Designing a minibinder against an Acidimicrobiaceae abortive infection protein-like domain

The target is the abortive infection protein-like C-terminal domain-containing protein from Acidimicrobiaceae bacterium.

Target sequence: MDWTMNQYTSPGRTRTHEARLGRLERTIDRSVLPGDTRSALVFLRQALDSDDGLLLDAADVALTWASEDKAALLEAFSVEARSTYGVGVDEDDVYMIQRRQPEELSSLIETEATQPGRQAEHLRIAWAKCFGLHPDLNEACTEVVKAIEVAAKPVVTPDDPLATLGKMISAVRDKPEEWETDSEFDGSVQTVLAMMDMVWNGQLRHGDEDAPLEVSQEAAEMTVQTAVLLVSWFRSGRVRLRS

Starting binder sequence: SDLELELLALAALEILFDPAAAEGGNISVDVTIERDEEDDKLNVYITITYDDDPDDDDEEDEELRELLQEFIDALLKRAKDNDDVNITVTYRDD

Predicted complex (target, then binder):
């Protein structure tokens, strides 16, 4: 039995449900009680007539209770409707509405988010905060830096438990000839560095209280997607020291 | 799009009546879809099953059935003008 799909009493699921429901209730200025099917049905009837955004928020609330079969149904319907949204999982393994990604990226994040280790935890948070209906793009960018640091530290700075991504970039840049990738083409190490640098700089632009809140959705999405690739490559040994 | 709204609303409806969820108890909703190869329309089949409980005098259940019927009627009205979809509703008593 897949315990992640039917845990109504999970603390994370309950908290997630209350947060999503509370936001919906504030948006529509009325109460929608958890488990009150009548109230939810009245709301869904109204959403049918008016507002795609309201329907998505309602589906997001409903997904907190969804079985695997029903979450898969919603995903299939969203595909048939050619919706820019589909079904994903949040950092607590609760189903959520997410912006749709190319299938290859969705498969990659699913693979990396289910790995053991803290890098997977950071990726789950970043993905949910970037691609959900109510994103927190600053947190998403900060979390992927942490994910890369966890994945890259054993490879790049195994002797420095305090190394930041910035230090890891410097270590590779200082001696690029010591590094190799699975790519046969010249410049692959420099490409990895550029990707790491992009992610590192994305976090710095809004980690300062004087910095404006300026990360666009498009920029954050590129940053998060790039970070998933980097985590995958470091975890799987596709970027490594030459032997 | 009208198809997106209709399909997402149906998926949400089915989640609301999932037996694994809280008190949808006496009503189940099952939705299946298939693409018609001849006209490239999406065929949507909605089966609504009511538990046959002779002791069920609950005013709450009666109200729920009326609300569900209002939703289905509204959905069918929208779908009537949507050339991309055919919706069929079947009611069963168990």
């Amino acid at each position: 039995m897949d315990w992640t799909m039917n845990q109504y009493t999970s603390p994370g699921r309950t908290r997630t449900h209350e947060a999503r429901l509370g936001r919906l209730e504030r948006t529509i200025d009325r109460s929608v009680l958890p488990g009150d099917t009548r109230s939810a049905l009245v709301f869904l009837r109204q959403a049918l007539d008016s507002d795609d955004g309201l329907l998505l928020d309602a589906a997001d609330v409903a997904l907190t209770w969804a079985s695997e079969d029903k979450a898969a149904l919603l995903e299939a319907f969203s595909v048939e409707a050619r919706s820019t949204y589909g079904v994903g999982v949040d950092e607590d393994d609760v189903y959520m509405i997410q912006r749709r990604q190319p299938e290859e990226l969705s498969s990659l994040i699913e693979t990396e988010a289910t790995q053991p280790g803290r890098q997977a935890e950071h990726l789950r948070i970043a993905w949910a905060k970037c691609f959900g209906l109510h994103p927190d793009l600053n947190e998403a960018c900060t979390e992927v830096v942490k994910a890369i640091e966890v994945a890259a530290k054993p490879v790049v700075t195994p002797d420095d438990p305090l190394a930041t991504l910035g230090k890891m970039i410097s270590a590779v840049r200082d001696k690029p000839e010591e590094w190799e990738t699975d790519s046969e083409f010249d410049g692959s190490v420099q490409t990895v560095l550029a990707m790491m640098d992009m992610v590192w700089n994305g976090q710095l632009r809004h980690g300062d209280e004087d910095a404006p809140l300026e990360v666009s959705q498009e920029a954050a999405e590129m940053t998060v997607q790039t970070a998933v690739l980097l985590v995958s490559w470091f975890r799987s040994g596709r970027v490594r020291l030459r032997s | 799009s009208d198809l997106e709204l209709e399909l997402l609303a149906l998926a949400a409806l089915e989640i609301l009546f999932d037996p694994a969820a809280a008190e949808g108890g006496n009503i189940s909703v099952d939705v299946t879809i298939e693409r018609d190869e001849e006209d490239d329309k999406l065929n949507v089949y909605i089966t609504i099953t009511y538990d046959d409980d002779p002791d069920d005098d609950d005013e709450e259940d009666e109200e729920l059935r009326e609300l569900l019927q209002e939703f289905i009627d509204a959905l069918l009205k929208r779908a009537k003008d949507n050339d991309d979809v055919n919706i069929t509703v079947t009611y069963r008593d168990d």

All structures and binding outcomes here are computed predictions, not measurements.

With V31I/E60D, predicted binding is essentially unaffected. Ile31, on the binder's first strand, rests against target Phe77 as valine did. Asp60, on the second helix, stays beside target Arg38 and adds a salt bridge, to no evident benefit. The starting design remains the current lead.

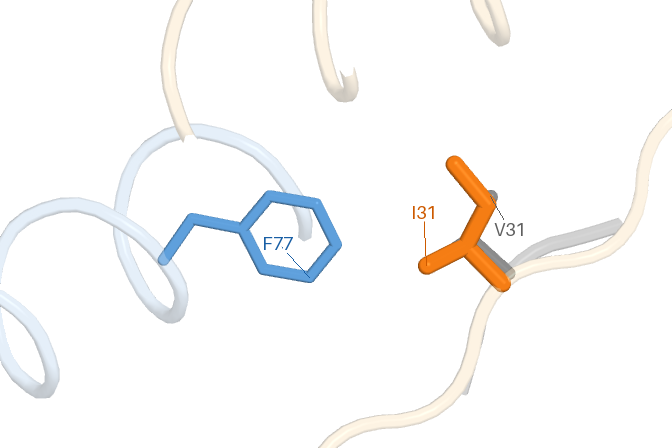
V31I beside target Phe77, with the old side chain gray, the new one orange and target residues blue. Dashes in these pictures mark polar contacts in a single prediction; the discussion ignores those that don't recur across predictions.

Grafting L13F/E70I/R78K onto the current lead loosens its predicted grip. Binder Arg78 lay against target Leu48 and hydrogen-bonded to its backbone, whereas lysine hardly reaches it. Phe13 loses leucine's contact with target Leu44, Ile70 settles against target Arg45, and the binder shifts. Either loss could contribute.

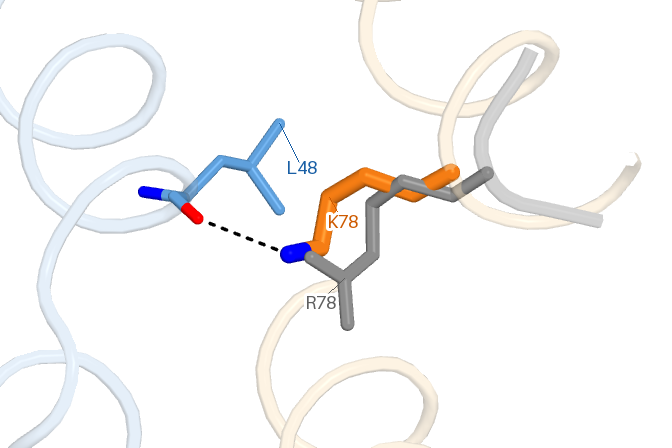
R78K beside target Leu48.

If D30T/L42Y were made, binding would probably improve. On the binder's second strand, Tyr42 keeps leucine's contact with target Glu80 and adds a hydrogen bond to its backbone, something a leucine side chain cannot do. Position 30 has no lasting target contact before or after, so tyrosine is the likelier cause, though it is not tested alone. This variant becomes the current lead.

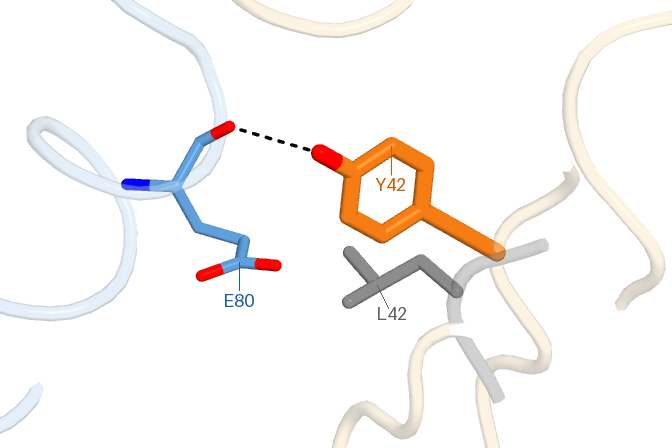
L42Y beside target Glu80.

Computed for L7F/E60D: about the same binding. Phe7, on the binder's first helix, covers target Phe77 and Ala81 as leucine did and extends to Glu80. Meanwhile, binder Glu4 loses target Ala81 and binder Leu8 trades target Ser78 for Leu56, perhaps offsetting the gain. Asp60 keeps a backbone hydrogen bond with target Arg38.

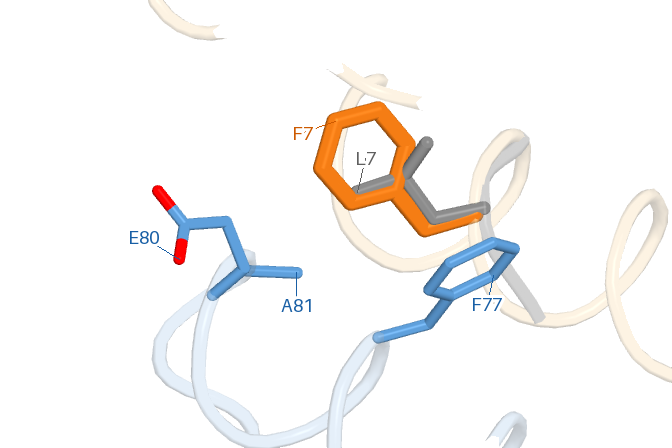
L7F among target Phe77, Glu80 and Ala81.

The E4T/D61I variant is predicted to bind far less well than the current lead. Binder Glu4 touched target Ala81 and hydrogen-bonded to Ser83; the shorter threonine only touches Ser83, and the binder shifts. Glutamate's reach may help seat this end of the first helix. Position 61 has no stable target contact either way, but replacing its charge with a hydrophobic group could affect the binder itself.

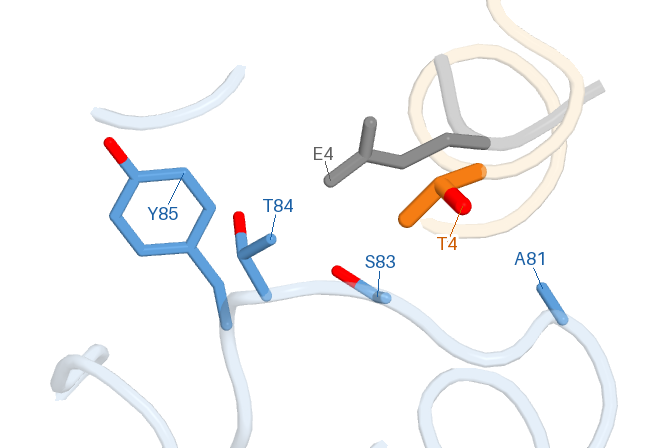
E4T near target Ala81, Ser83, Thr84 and Tyr85.

With L7F/A20L/E60D, predicted binding suffers. Phe7 again reaches target Glu80, and Asp60 forms a salt bridge with target Arg38. Since L7F/E60D was neutral, the comparison points to A20L. Binder Ala20 grazed target Thr4, while leucine finds no lasting partner, and binder Leu13 loses target Leu44. In this setting the added bulk seems to have nowhere useful to sit.

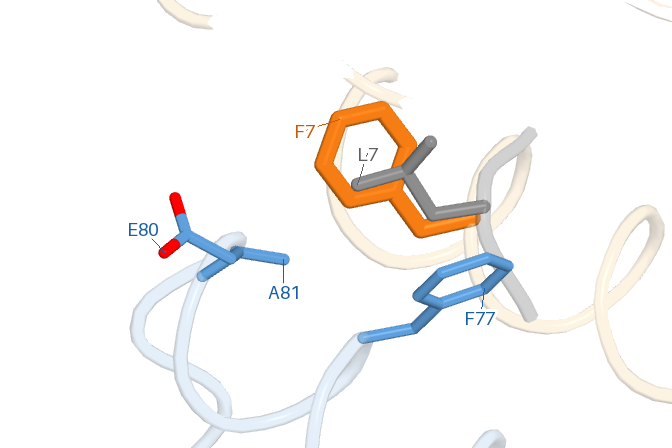
L7F with target Phe77, Glu80 and Ala81.

Adding E4D/E14M/R35M to the current lead greatly weakens its modelled hold. Binder Asp4 retains the hydrogen bond to target Ser83 but misses Ala81. Met14 still lies against target Lys70 and Leu73, without glutamate's salt bridge to the lysine, and position 35 only brushes target Glu80 before and after. The binder shifts, as it did when position 4 was last shortened, but the swaps cannot be separated.

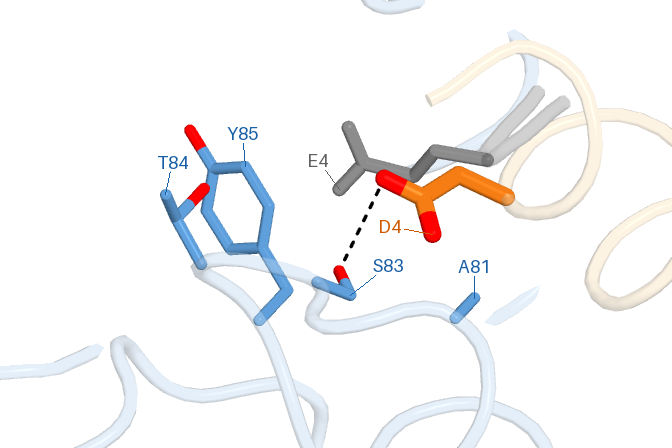
E4D near target Ala81, Ser83, Thr84 and Tyr85.

Were L3R/L16F/I33S made, binding would probably be compromised. Binder Arg3, replacing a leucine that skimmed target Ala81, brings a positive charge near target Arg82. Ser33 gives up most of isoleucine's contact with target Phe77. Phe16 leaves target Leu41 but reaches Leu44, Ala62 and Trp65. Charge repulsion and poorer cover of Phe77 plausibly outweigh anything that ring gains.

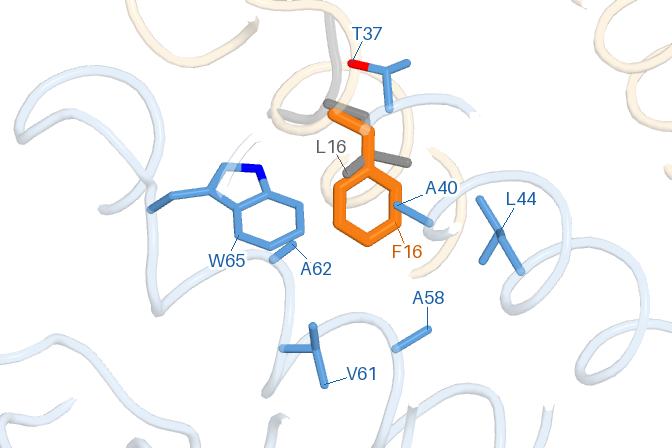
L16F among target Thr37, Ala40, Leu44, Ala62 and Trp65.

Computed for L5Y/A12Y: much weaker binding. Binder Tyr5 adds target Asp52 to leucine's contact with Leu55. Ala12 sat against target Leu44, and tyrosine pushes on to Ala58 and Ala62, while binder Ile15 loses target Ala62 and binder Glu14 loses its close fit against target Lys70. A large ring here may crowd the first helix out of place.

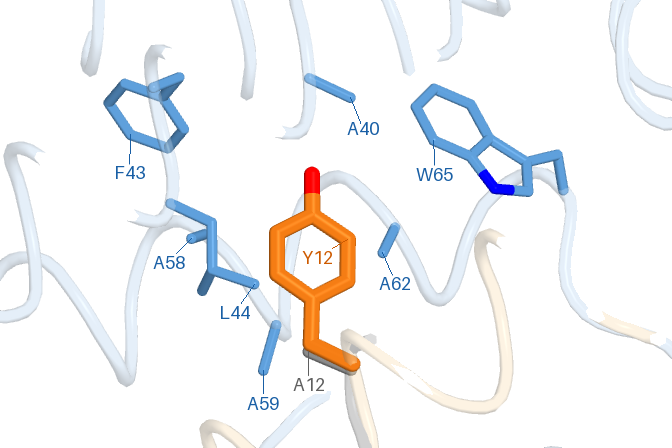
A12Y among target Leu44, Ala58 and Ala62.

The E14I/E62I variant falls far short of the current lead in predicted binding. Binder Ile14 keeps target Lys70 and Leu73 and adds Phe77, but cannot form the salt bridge. Binder Leu8 also slips off target Leu74 and Ser78. Position 62 makes no consistent target contact in either form. Both swaps replace an acid with a hydrophobic residue, and either could be responsible.

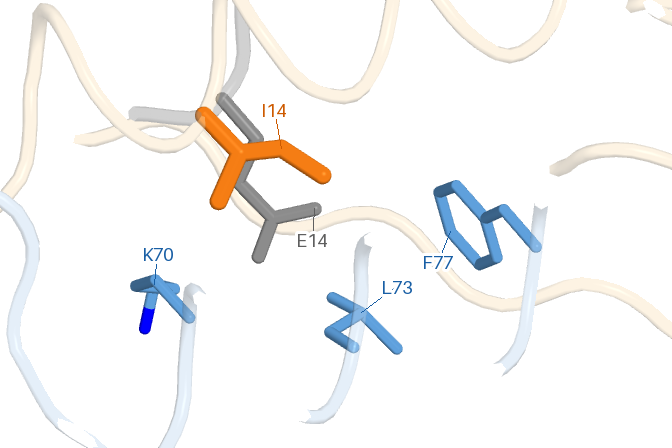
E14I beside target Lys70, Leu73 and Phe77.

For L7F/A21K, predicted binding barely changes. Binder Ala21 only skimmed target Thr4 and Met5, whereas the long lysine lies along target Trp65 and hydrogen-bonds to its backbone. Phe7 adds target Glu80 as before. These gains may be cancelled by binder Glu4 losing target Ala81 and binder Leu8 losing target Ser78.

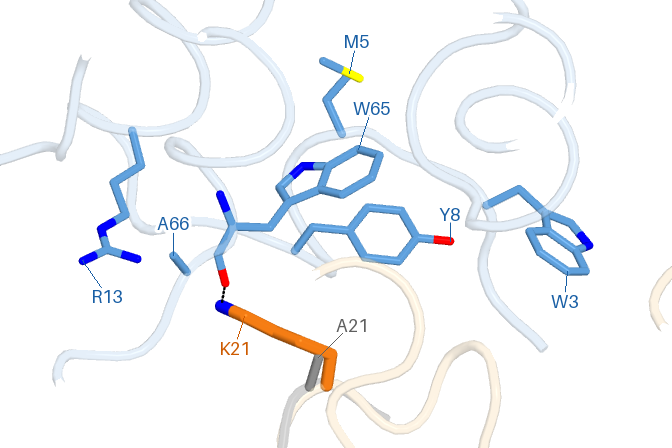
A21K near target Met5, Trp65 and Ala66.

Grafting D18H/F71W onto the current lead sharply loosens its predicted grip. Binder Asp18 hydrogen-bonded to target Ser67 and touched Lys70, while Phe71, on the second helix, nestled among target Leu41, Leu44, Arg45 and Leu48. The variant cannot be placed reliably on the target, so its contacts are unknown. Tryptophan may be too large, or the loss of aspartate may matter.

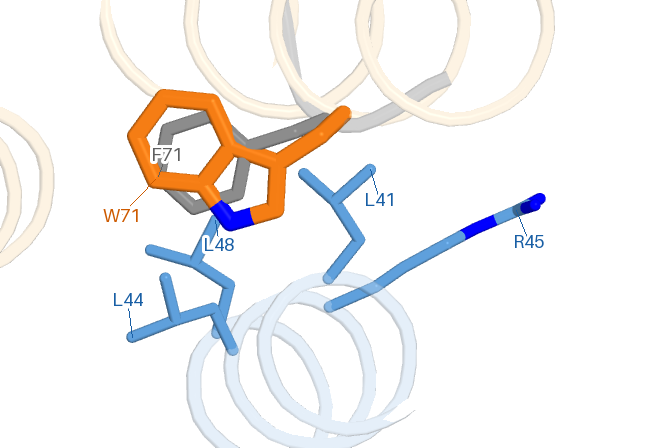
F71W with target Leu41, Leu44, Arg45 and Leu48.

If L7F/P19A/A20L were made, binding would probably be stronger. Binder Pro19 had no regular partner, but Ala19 touches target Trp65. Leu20 now rests on target Thr37, binder Glu23 gains a hydrogen bond to that threonine, and Phe7 again extends to target Glu80. L7F and A20L fared poorly alongside E60D with proline present, so removing proline may let this stretch of helix settle where leucine is useful. This variant becomes the current lead.

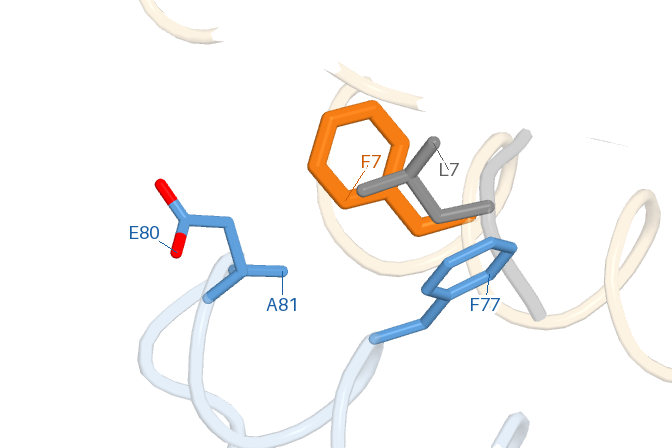
L7F against target Phe77, Glu80 and Ala81.

Computed for L8F/E14R/A74Q: roughly unaltered binding. Binder Phe8 keeps target Leu74 and Ser78 and spreads to Leu56, Ala59, Ser83, Tyr85 and Ile97. Gln74, longer than alanine, hydrogen-bonds to target Asp49. Arg14 puts a like charge beside target Lys70, which now forms a salt bridge with binder Asp18 instead. Gains and repulsion may balance, and the Glu14 salt bridge appears dispensable in this combination.

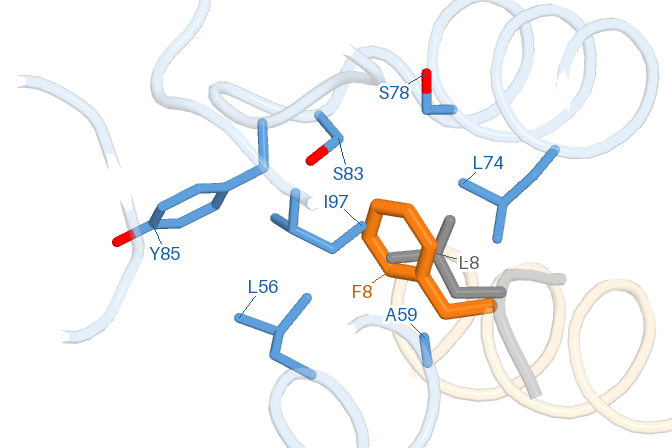
L8F among target Leu56, Leu74, Ser78 and Tyr85, with the old binder laid onto the new pose.

The F7E/E70L variant underperforms the current lead in predicted binding. Binder Glu7 keeps only target Phe77, losing Glu80 and Ala81, and binder Tyr42 loses its hydrogen bonds to Glu80. An acid probably suits this partly hydrophobic, already acidic patch poorly. Leu70 gains a backbone hydrogen bond with target Arg45, though its own effect is not isolated.

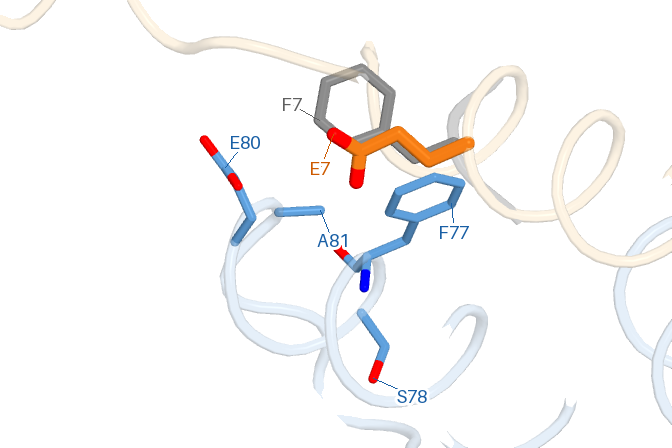
F7E near target Phe77, Ser78, Glu80 and Ala81.

With L5K/L16I, modelled binding holds about steady. Binder Lys5 keeps target Leu55 but leaves Asp52. Ile16 loses target Trp65 while preserving leucine's contacts with Ala40, Leu41, Leu44 and Ala62, which may be sufficient. The salt bridge from binder Glu60 to target Arg38 also disappears, without apparent cost.

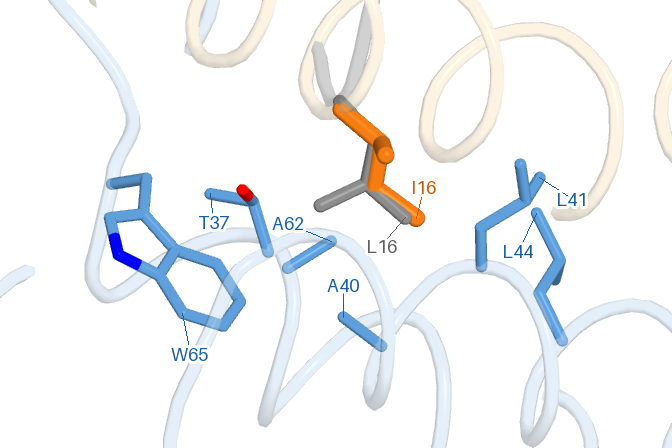
L16I among target Ala40, Leu41, Leu44, Ala62 and Trp65.

Adding E23Q/E63P/F71Y to the current lead greatly weakens its predicted hold. Binder Gln23 loses the hydrogen bond to target Thr37. Pro63 touches target Arg38 but cannot form glutamate's salt bridge, and binder Glu60 loses its own bridge to that arginine; proline may distort the second helix. Tyr71 keeps target Leu44, Arg45 and Leu48 and adds Leu41, but brings a hydroxyl to a largely hydrophobic site. Any of these swaps could contribute.

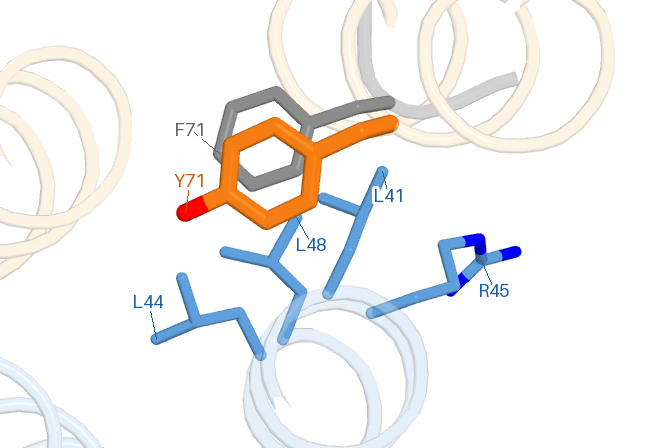
F71Y among target Leu41, Leu44, Arg45 and Leu48.

The best design carries L7F/P19A/A20L/D30T/L42Y. It is predicted to bind far better than the starting design, with a confidently modelled interface.

Final binder sequence: SDLELEFLALAALEILFDALAAEGGNISVTVTIERDEEDDKYNVYITITYDDDPDDDDEEDEELRELLQEFIDALLKRAKDNDDVNITVTYRDD

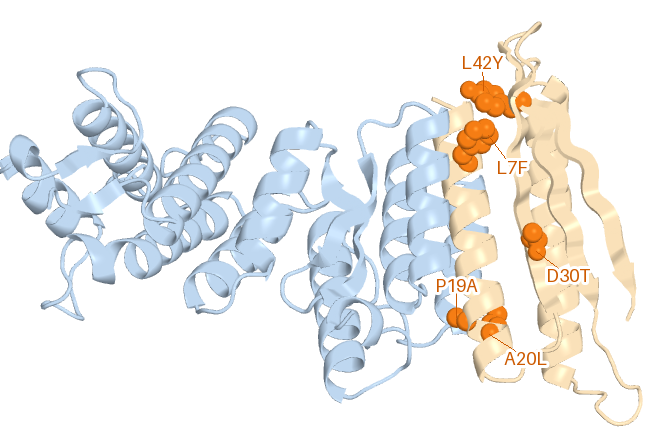
The final complex, with the target pale blue, the binder pale orange and side chains that differ from the start as orange spheres.

Against this target, the predictions favor hydrophobic cover of its helices without crowding. On the binder, that means leucine or phenylalanine at 7 and branched aliphatic residues at 31 and 33 over target Phe77; Leu8 and Ile15 at target Leu74; a small Ala12 and leucine or isoleucine at 16 by target Leu44; and Leu67 and Phe71 along the stretch from target Leu41 to Leu48. Binder Leu20 is favored at target Thr37 in company with Ala19.

Around these, the predictions favor polar binder residues with enough reach: Glu4 to target Ser83, Glu23 to Thr37, Tyr42 to Glu80, Glu63 to Arg38 and Arg78 to the Leu48 backbone, plus an acid at 14 or 18 facing target Lys70. They argue against shortening binder position 4, an acid at 7, a large ring at 12, hydrophobic replacements for Glu14, proline at 19 or 63, and anything larger than phenylalanine at 71. These cautions come from combined swaps, so each is an inference.